# Minibinder substitutions against a putative pre-16S rRNA nuclease

The surface covered by this binder joined a stretch of strand and loop to neighbouring helices on a putative pre-16S rRNA nuclease from Synergistota. It offered exposed aromatic and aliphatic side chains bordered by charged ones, and the 74-residue helical minibinder met it mainly with helices 1 and 3. All structures and effects on binding here were computed by prediction, not measured.

Target sequence: MERIVAIDIGSVRVGVAVSDPFGSFAQALTVLSTKNDWIEELKKIMDTYKTSKLLVGLPLRTGGNEGPEAVNIREITETIVAKYPNFEIIFWDERFTTVIAQQYLLEGDVSRKGRKQRVDMVAASLLLQSYLDRGRSE

Starting binder: SRRERKEEVLSFFKSNGELLKIIADDDEVIDLVDSRVEELERLADDDEVSFEDYVKIMRRFQKELIRALFRFLR

Backbone model:
């Protein structure tokens, strides 16, 4: 079964998750830095898992509306597709994963960089898991 | 094999579980993750548990862990 790679694009970090070979469970994989050539790093991950399917989280507002950040995510995704036109983009609602990131940032503390990266990784896996579960409930 | 498929998805659950333990940094969440991993290890060897049922149990445990995490993050 073709794997799915999911990204949760933030301003500083990009959380990355990947599905298991059976399409059943999402795993938090890594975090990329937006200060690096992270789109090239993403391509290497896509090649490693031999997939063209890229799930991209959209940060919707309460009520399901797109704000400026969702527009920015769509523009970044256009850049990705321009560089790698074979990627199949799936946009997915990330409202549920945002709660974890917001709560962590409010703590604002402790082992901080490592913990923030782990929260971003988990958020990406929850985003992907919600997509995998949607296909099953239908 | 069925056991091999179960063990592969279990490794995904374990990796996520370790991240949740670090994020929560709480004995109750740590104990919960460890107990659910132990249960899934036993079920991996249980021939009467299908792969489909194993995944359903695993997703139920994931939801449980996330609810426990929310208690600390909210």
């Amino acid at each position: 079964m073709e794997r799915i790679v999911a990204i949760d694009i933030g301003s500083v970090r990009v959380g990355v998750a990947v599905s298991d070979p059976f399409g059943s469970f999402a795993q938090a994989l890594t975090v990329l830095s937006t200060k690096n050539d992270w789109i090239e790093e993403l391509k290497k991950i896509m090649d490693t898992y031999k997939t063209s399917k890229l799930l991209v989280g959209l940060p919707l507002r309460t009520g399901g509306n797109e704000g400026p950040e969702a527009v920015n995510i769509r523009e970044i995704t256009e850049t990705i597709v321009a560089k790698y036109p074979n990627f199949e983009i799936i946009f997915w609602d990330e409202r549920f994963t945002t709660v974890i990131a917001q709560q962590y940032l409010l703590e604002g503390d402790v082992s901080r960089k490592g913990r923030k990266q782990r929260v971003d990784m988990v958020a990406a896996s929850l985003l992907l898991q919600s997509y995998l579960d949607r296909g099953r409930s239908e | 094999s069925r056991r091999e498929r179960k063990e592969e998805v279990l490794s995904f659950f374990k990796s996520n579980g370790e991240l949740l333990k670090i994020i929560a940094d709480d004995d109750e969440v740590i104990d919960l993750v460890d107990s659910r991993v132990e249960e899934l290890e036993r079920l991996a060897d249980d021939d009467e548990v299908s792969f489909e049922d194993y995944v359903k149990i695993m997703r139920r445990f994931q939801k449980e862990l996330i609810r426990a995490l929310f208690r600390f993050l909210r």

## Step 1: R5->M

Binder R5, in helix 1, rested against target F22. With methionine there, predicted binding was unchanged, and the substitution was not kept. M5 touched the same ring, suggesting that the contact needed no positive charge.

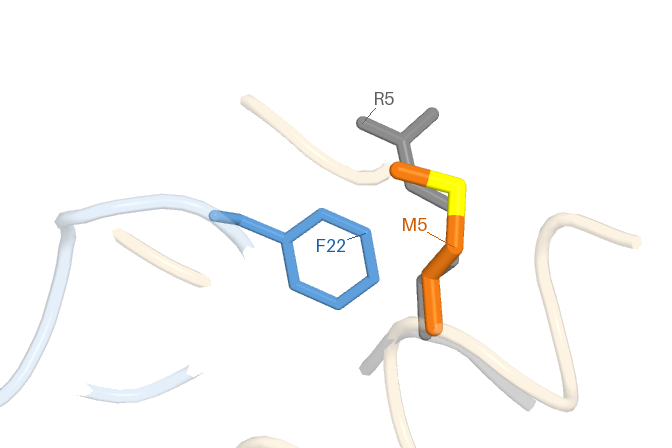
R5->M beside target F22, with the old side chain gray, the new one orange and target residues blue. Here and below, any dashes link polar atoms that lie close in one sampled model; the text counts only contacts that most of the models share.

## Step 2: F12->M

Binder F12, in helix 1, lay against target V18, S19, D20, F25 and Q27. Methionine was predicted to strengthen binding greatly and was carried forward. M12 kept these contacts except V18, and binder E8 gained a salt bridge to target R3. A slender, flexible side chain probably fitted this site better than a rigid ring.

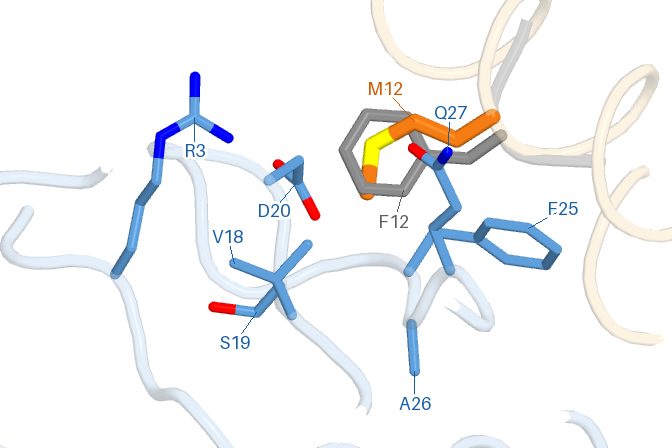
F12->M among target R3, V18, S19, D20, F25 and Q27.

## Step 3: R5->M/R59->K

Binder R5 touched target F22, while R59 in helix 3 formed a salt bridge with target D133, close to the like-charged R136. The pair ranked better than the best design so far, and both substitutions were kept. M5 stayed on F22. K59 retained both charged neighbours and added a hydrogen bond to the backbone of target S24, while binder F70 reached target Q103. Since R5->M alone had been neutral earlier, lysine was the likelier source of the gain.

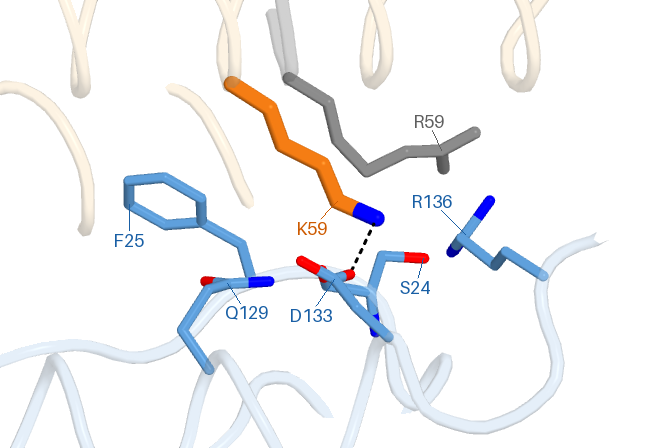
R59->K with target S24, F25, D133 and R136.

## Step 4: L19->F

Binder L19, in helix 1, nestled against target R118, M121 and V122. Phenylalanine was expected to reduce affinity sharply, so leucine stayed. F19 touched only M121, and the binder shifted. Some contacts formed elsewhere, but binder S15 lost its hydrogen bond to target Q27, and binder I23 lost its hold on target R115 and V119. The ring was probably too bulky for this site.

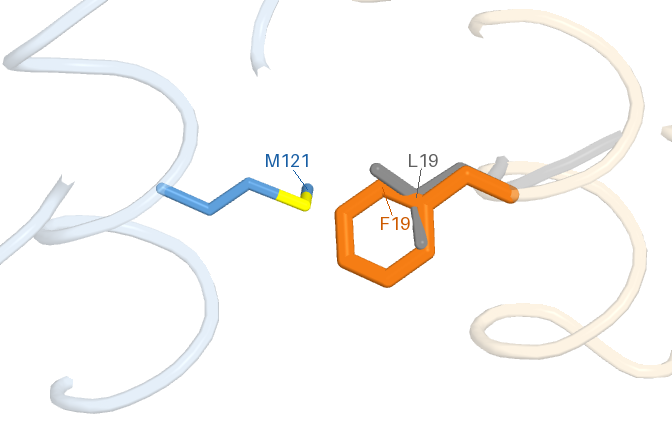
L19->F near target M121, with the old binder laid onto the new pose.

## Step 5: E8->V

Binder E8, in helix 1, paired with target R3 and leaned on P21 and F22. Valine was predicted to be neutral and was not adopted. It preserved the nonpolar contacts without the salt bridge, which suggested that the charge pair was dispensable.

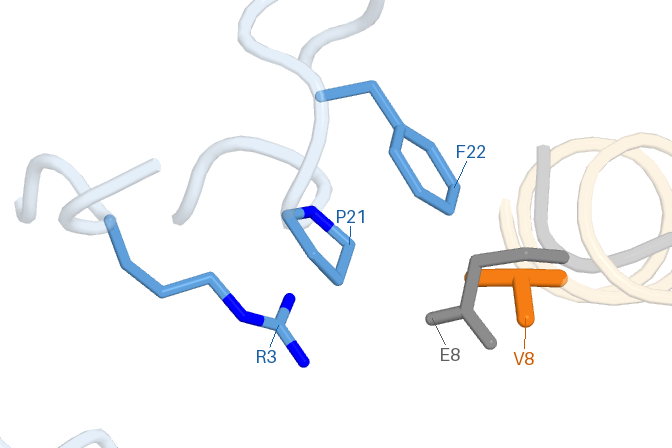
E8->V beside target R3, P21 and F22.

## Step 6: D25->E

Binder D25, in a loop, by now only grazed target R115. Lengthening it to glutamate left predicted binding unchanged, and aspartate remained. E25 found no lasting partner, so this edge position seemed to contribute little.

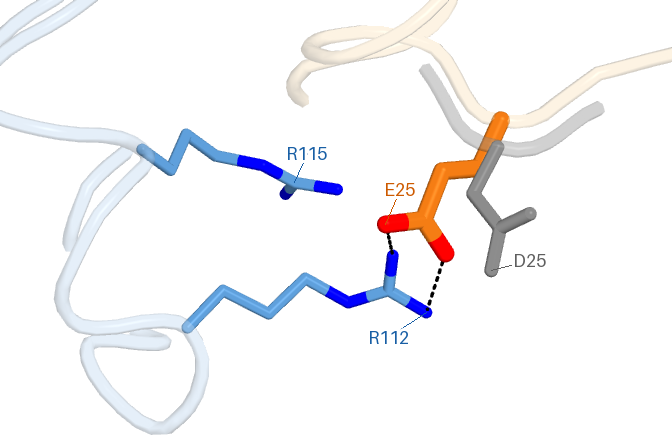
D25->E near target R112 and R115.

## Step 7: M12->W

Binder M12 contacted target V18, S19, D20, F25 and Q27 in the best design so far. Tryptophan ranked far worse and was discarded. The model could not place this binder reliably, leaving its contacts uncertain. Together with step 2, the result suggested that the site accommodated large rings poorly.

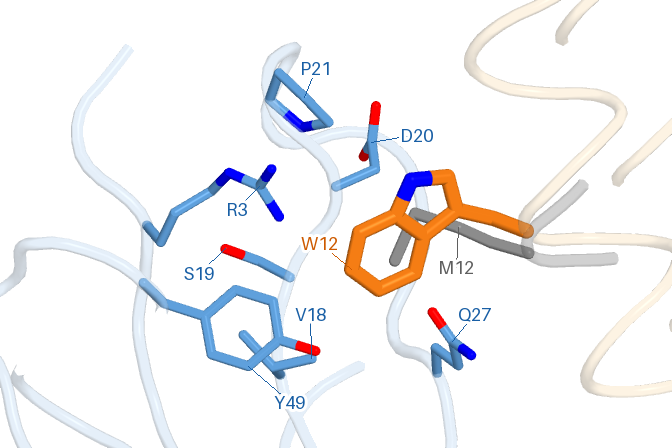
M12->W with target V18, S19, D20, P21 and Q27.

## Step 8: L73->M

Binder L73, at the end of helix 3, touched target Y104. Methionine ranked about the same and was not retained. It too met Y104, apparently an equivalent nonpolar contact. Elsewhere, binder L20 gained contact with target V122, and the backbone hydrogen bond from binder I23 to target R115 disappeared.

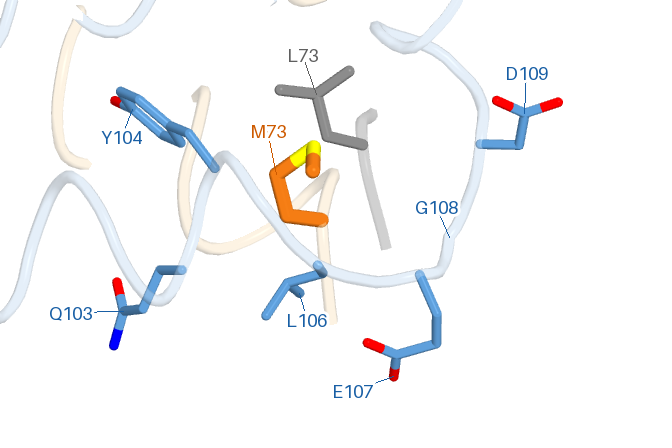
L73->M near target Q103, Y104 and E107.

## Step 9: I23->V

Binder I23, in helix 1, lay against target R118 and V119, with its backbone hydrogen-bonded to R115. Valine was predicted to be strongly deleterious and was dropped. V23 retained only R118, and binder L73 left target Y104. One carbon shorter, valine probably could not reach V119.

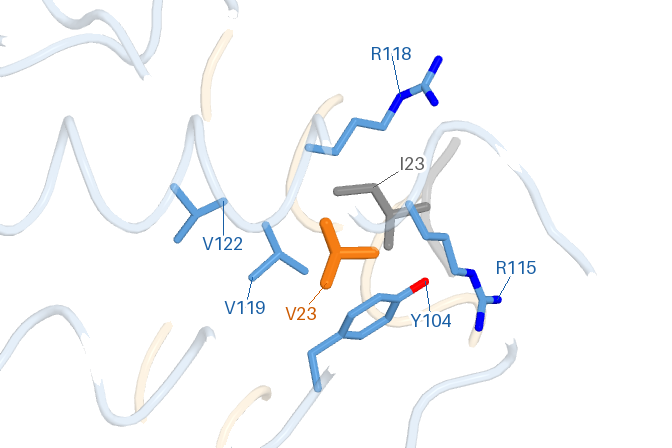
I23->V among target Y104, R115, R118, V119 and V122.

## Step 10: L73->I

Binder L73 again started against target Y104. Isoleucine was not expected to alter affinity, and leucine was kept. I73 touched target Q103 as well as Y104, but this position appeared indifferent to the shape of its aliphatic side chain.

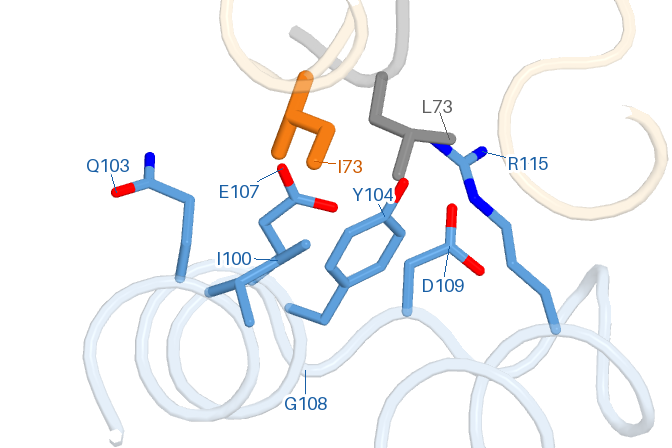
L73->I beside target Q103 and Y104.

## Step 11: F70->I

Binder F70, in helix 3, rested on target Q103 and Y104. Predicted binding was improved by isoleucine, giving a new best design so far. I70 kept only Y104, which binder R74 now touched in place of L73, and binder I23 packed against target R115. The smaller side chain may have let its neighbours settle closer to the target.

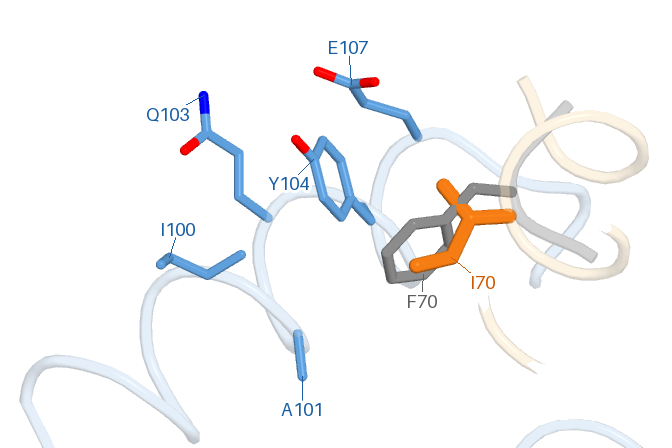
F70->I near target I100, Q103 and Y104.

## Step 12: L69->F/I70->F

In binder helix 3, L69 had no persistent target contact and I70 touched target Y104. The double substitution was predicted to weaken binding greatly, and neither change was kept. F69 stayed off the target, while F70 spread across target I100, Y104 and L126. Binder I23 lost its backbone hydrogen bond, and binder R74 left Y104. Adjacent rings may have disturbed the helix's packing, although their separate shares of the loss were unknown.

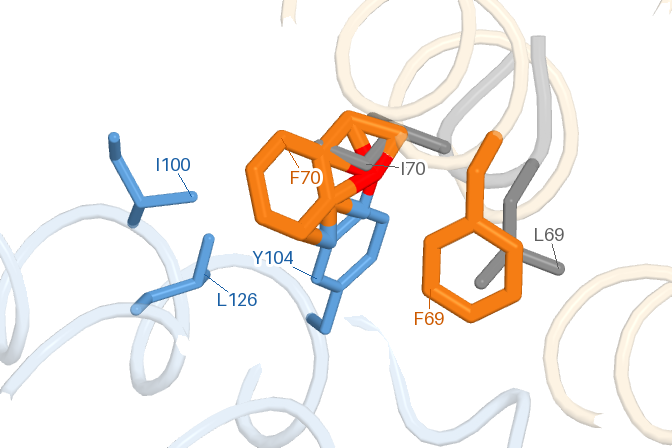
L69->F/I70->F with target I100, Y104 and L126.

## Step 13: I22->E/V55->I

Binder I22, in helix 1, touched target R118, and V55, in helix 3, touched target S24. Together the substitutions were predicted to be neutral and were not carried forward. Both contacts persisted, and E22 added a salt bridge to R118. The cost of taking charged groups out of water may have offset their attraction.

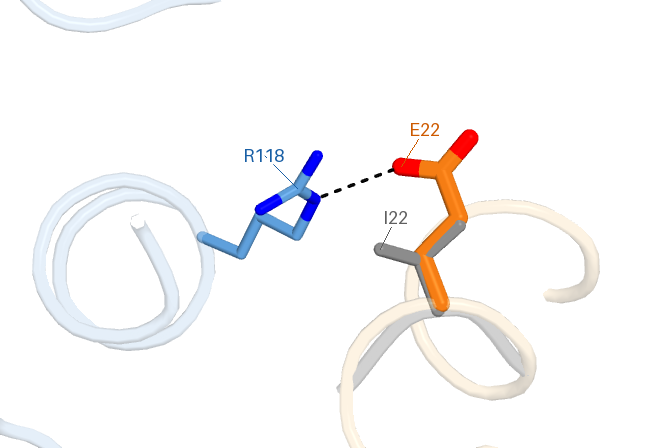
I22->E beside target R118.

## Step 14: I23->L

Binder I23 now packed against target R115, R118 and V119 and still made its backbone hydrogen bond. Leucine was expected to reduce affinity, so isoleucine remained. L23 touched both arginines but lost V119 and the hydrogen bond, and binder R74 left target Y104. As valine had also missed V119, both the length and the branching of isoleucine seemed to matter.

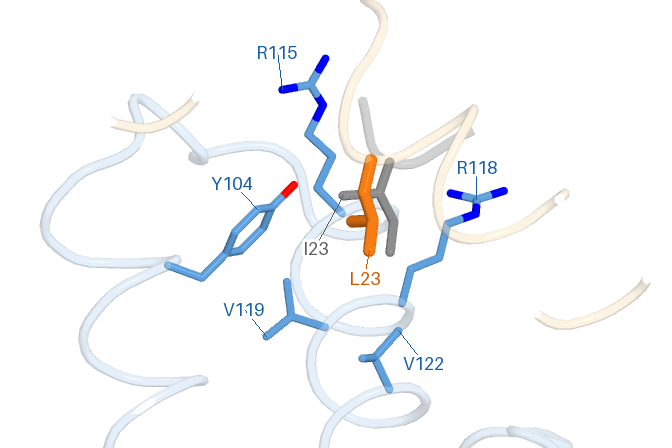
I23->L among target Y104, R115, R118, V119 and V122.

## Step 15: R67->P

Binder R67, within helix 3, made no sustained contact with the target. Predicted binding was greatly reduced by proline, which was rejected. P67 made no such contact either, and binder I23 no longer packed on target R115. Contacts explained little here; proline, lacking a backbone NH, probably distorted the helix.

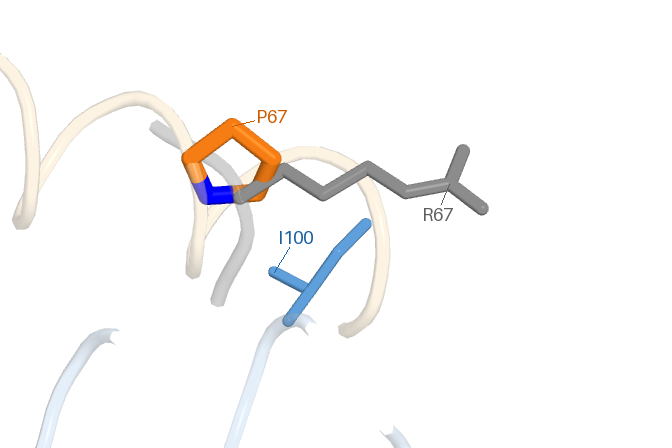
R67->P with target I100.

## Step 16: V55->I

Binder V55 sat against target S24. Isoleucine on its own ranked level with the best design so far and was not kept. Its extra carbon found no partner beyond S24. This suggested that I22->E had also been roughly neutral in step 13.

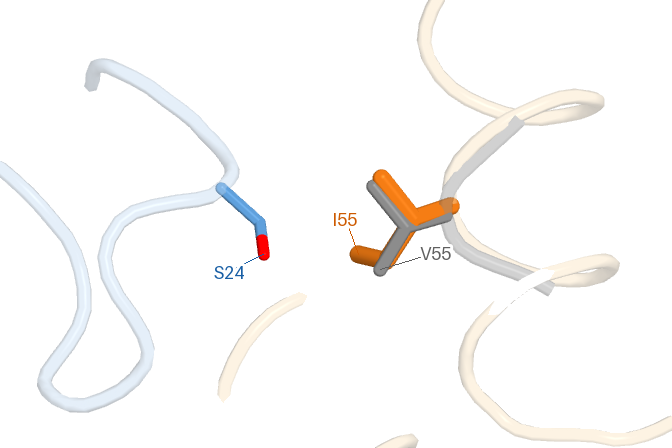
V55->I beside target S24.

## The resulting design

The overall best design carried R5->M/F12->M/R59->K/F70->I. It ranked far better than the starting binder, and its interface was predicted with confidence.

Final binder: SRREMKEEVLSMFKSNGELLKIIADDDEVIDLVDSRVEELERLADDDEVSFEDYVKIMKRFQKELIRALIRFLR

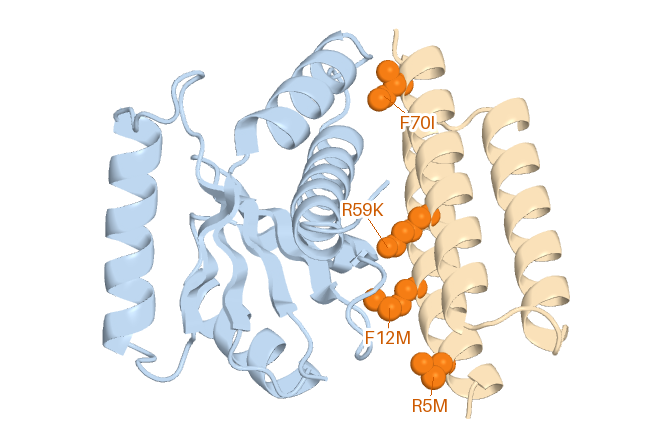
The whole final complex, with the target pale blue, the binder pale orange and the substituted side chains as orange spheres.

## What the predictions favored

The predictions favored well-fitted, non-aromatic side chains at the sensitive binder positions. These were flexible methionine at 12 against target V18 to D20, F25 and Q27; leucine at 19 against target R118, M121 and V122; isoleucine at 23 reaching target V119; and isoleucine at 70 on target Y104. Lysine at 59, linking target D133 and the S24 backbone, was probably preferable to arginine. Binder S15 and N16 supplied hydrogen bonds to target Q27 and the A26 and A28 backbone, but were never varied.

Binder positions 5, 8, 22, 25, 55 and 73 tolerated the substitutions tried, and gaining or losing a salt bridge at 22 or 8 made little predicted difference. The predictions argued against aromatic rings at 12, 19 and 70, paired phenylalanines at 69 and 70, valine or leucine at 23, and proline within helix 3.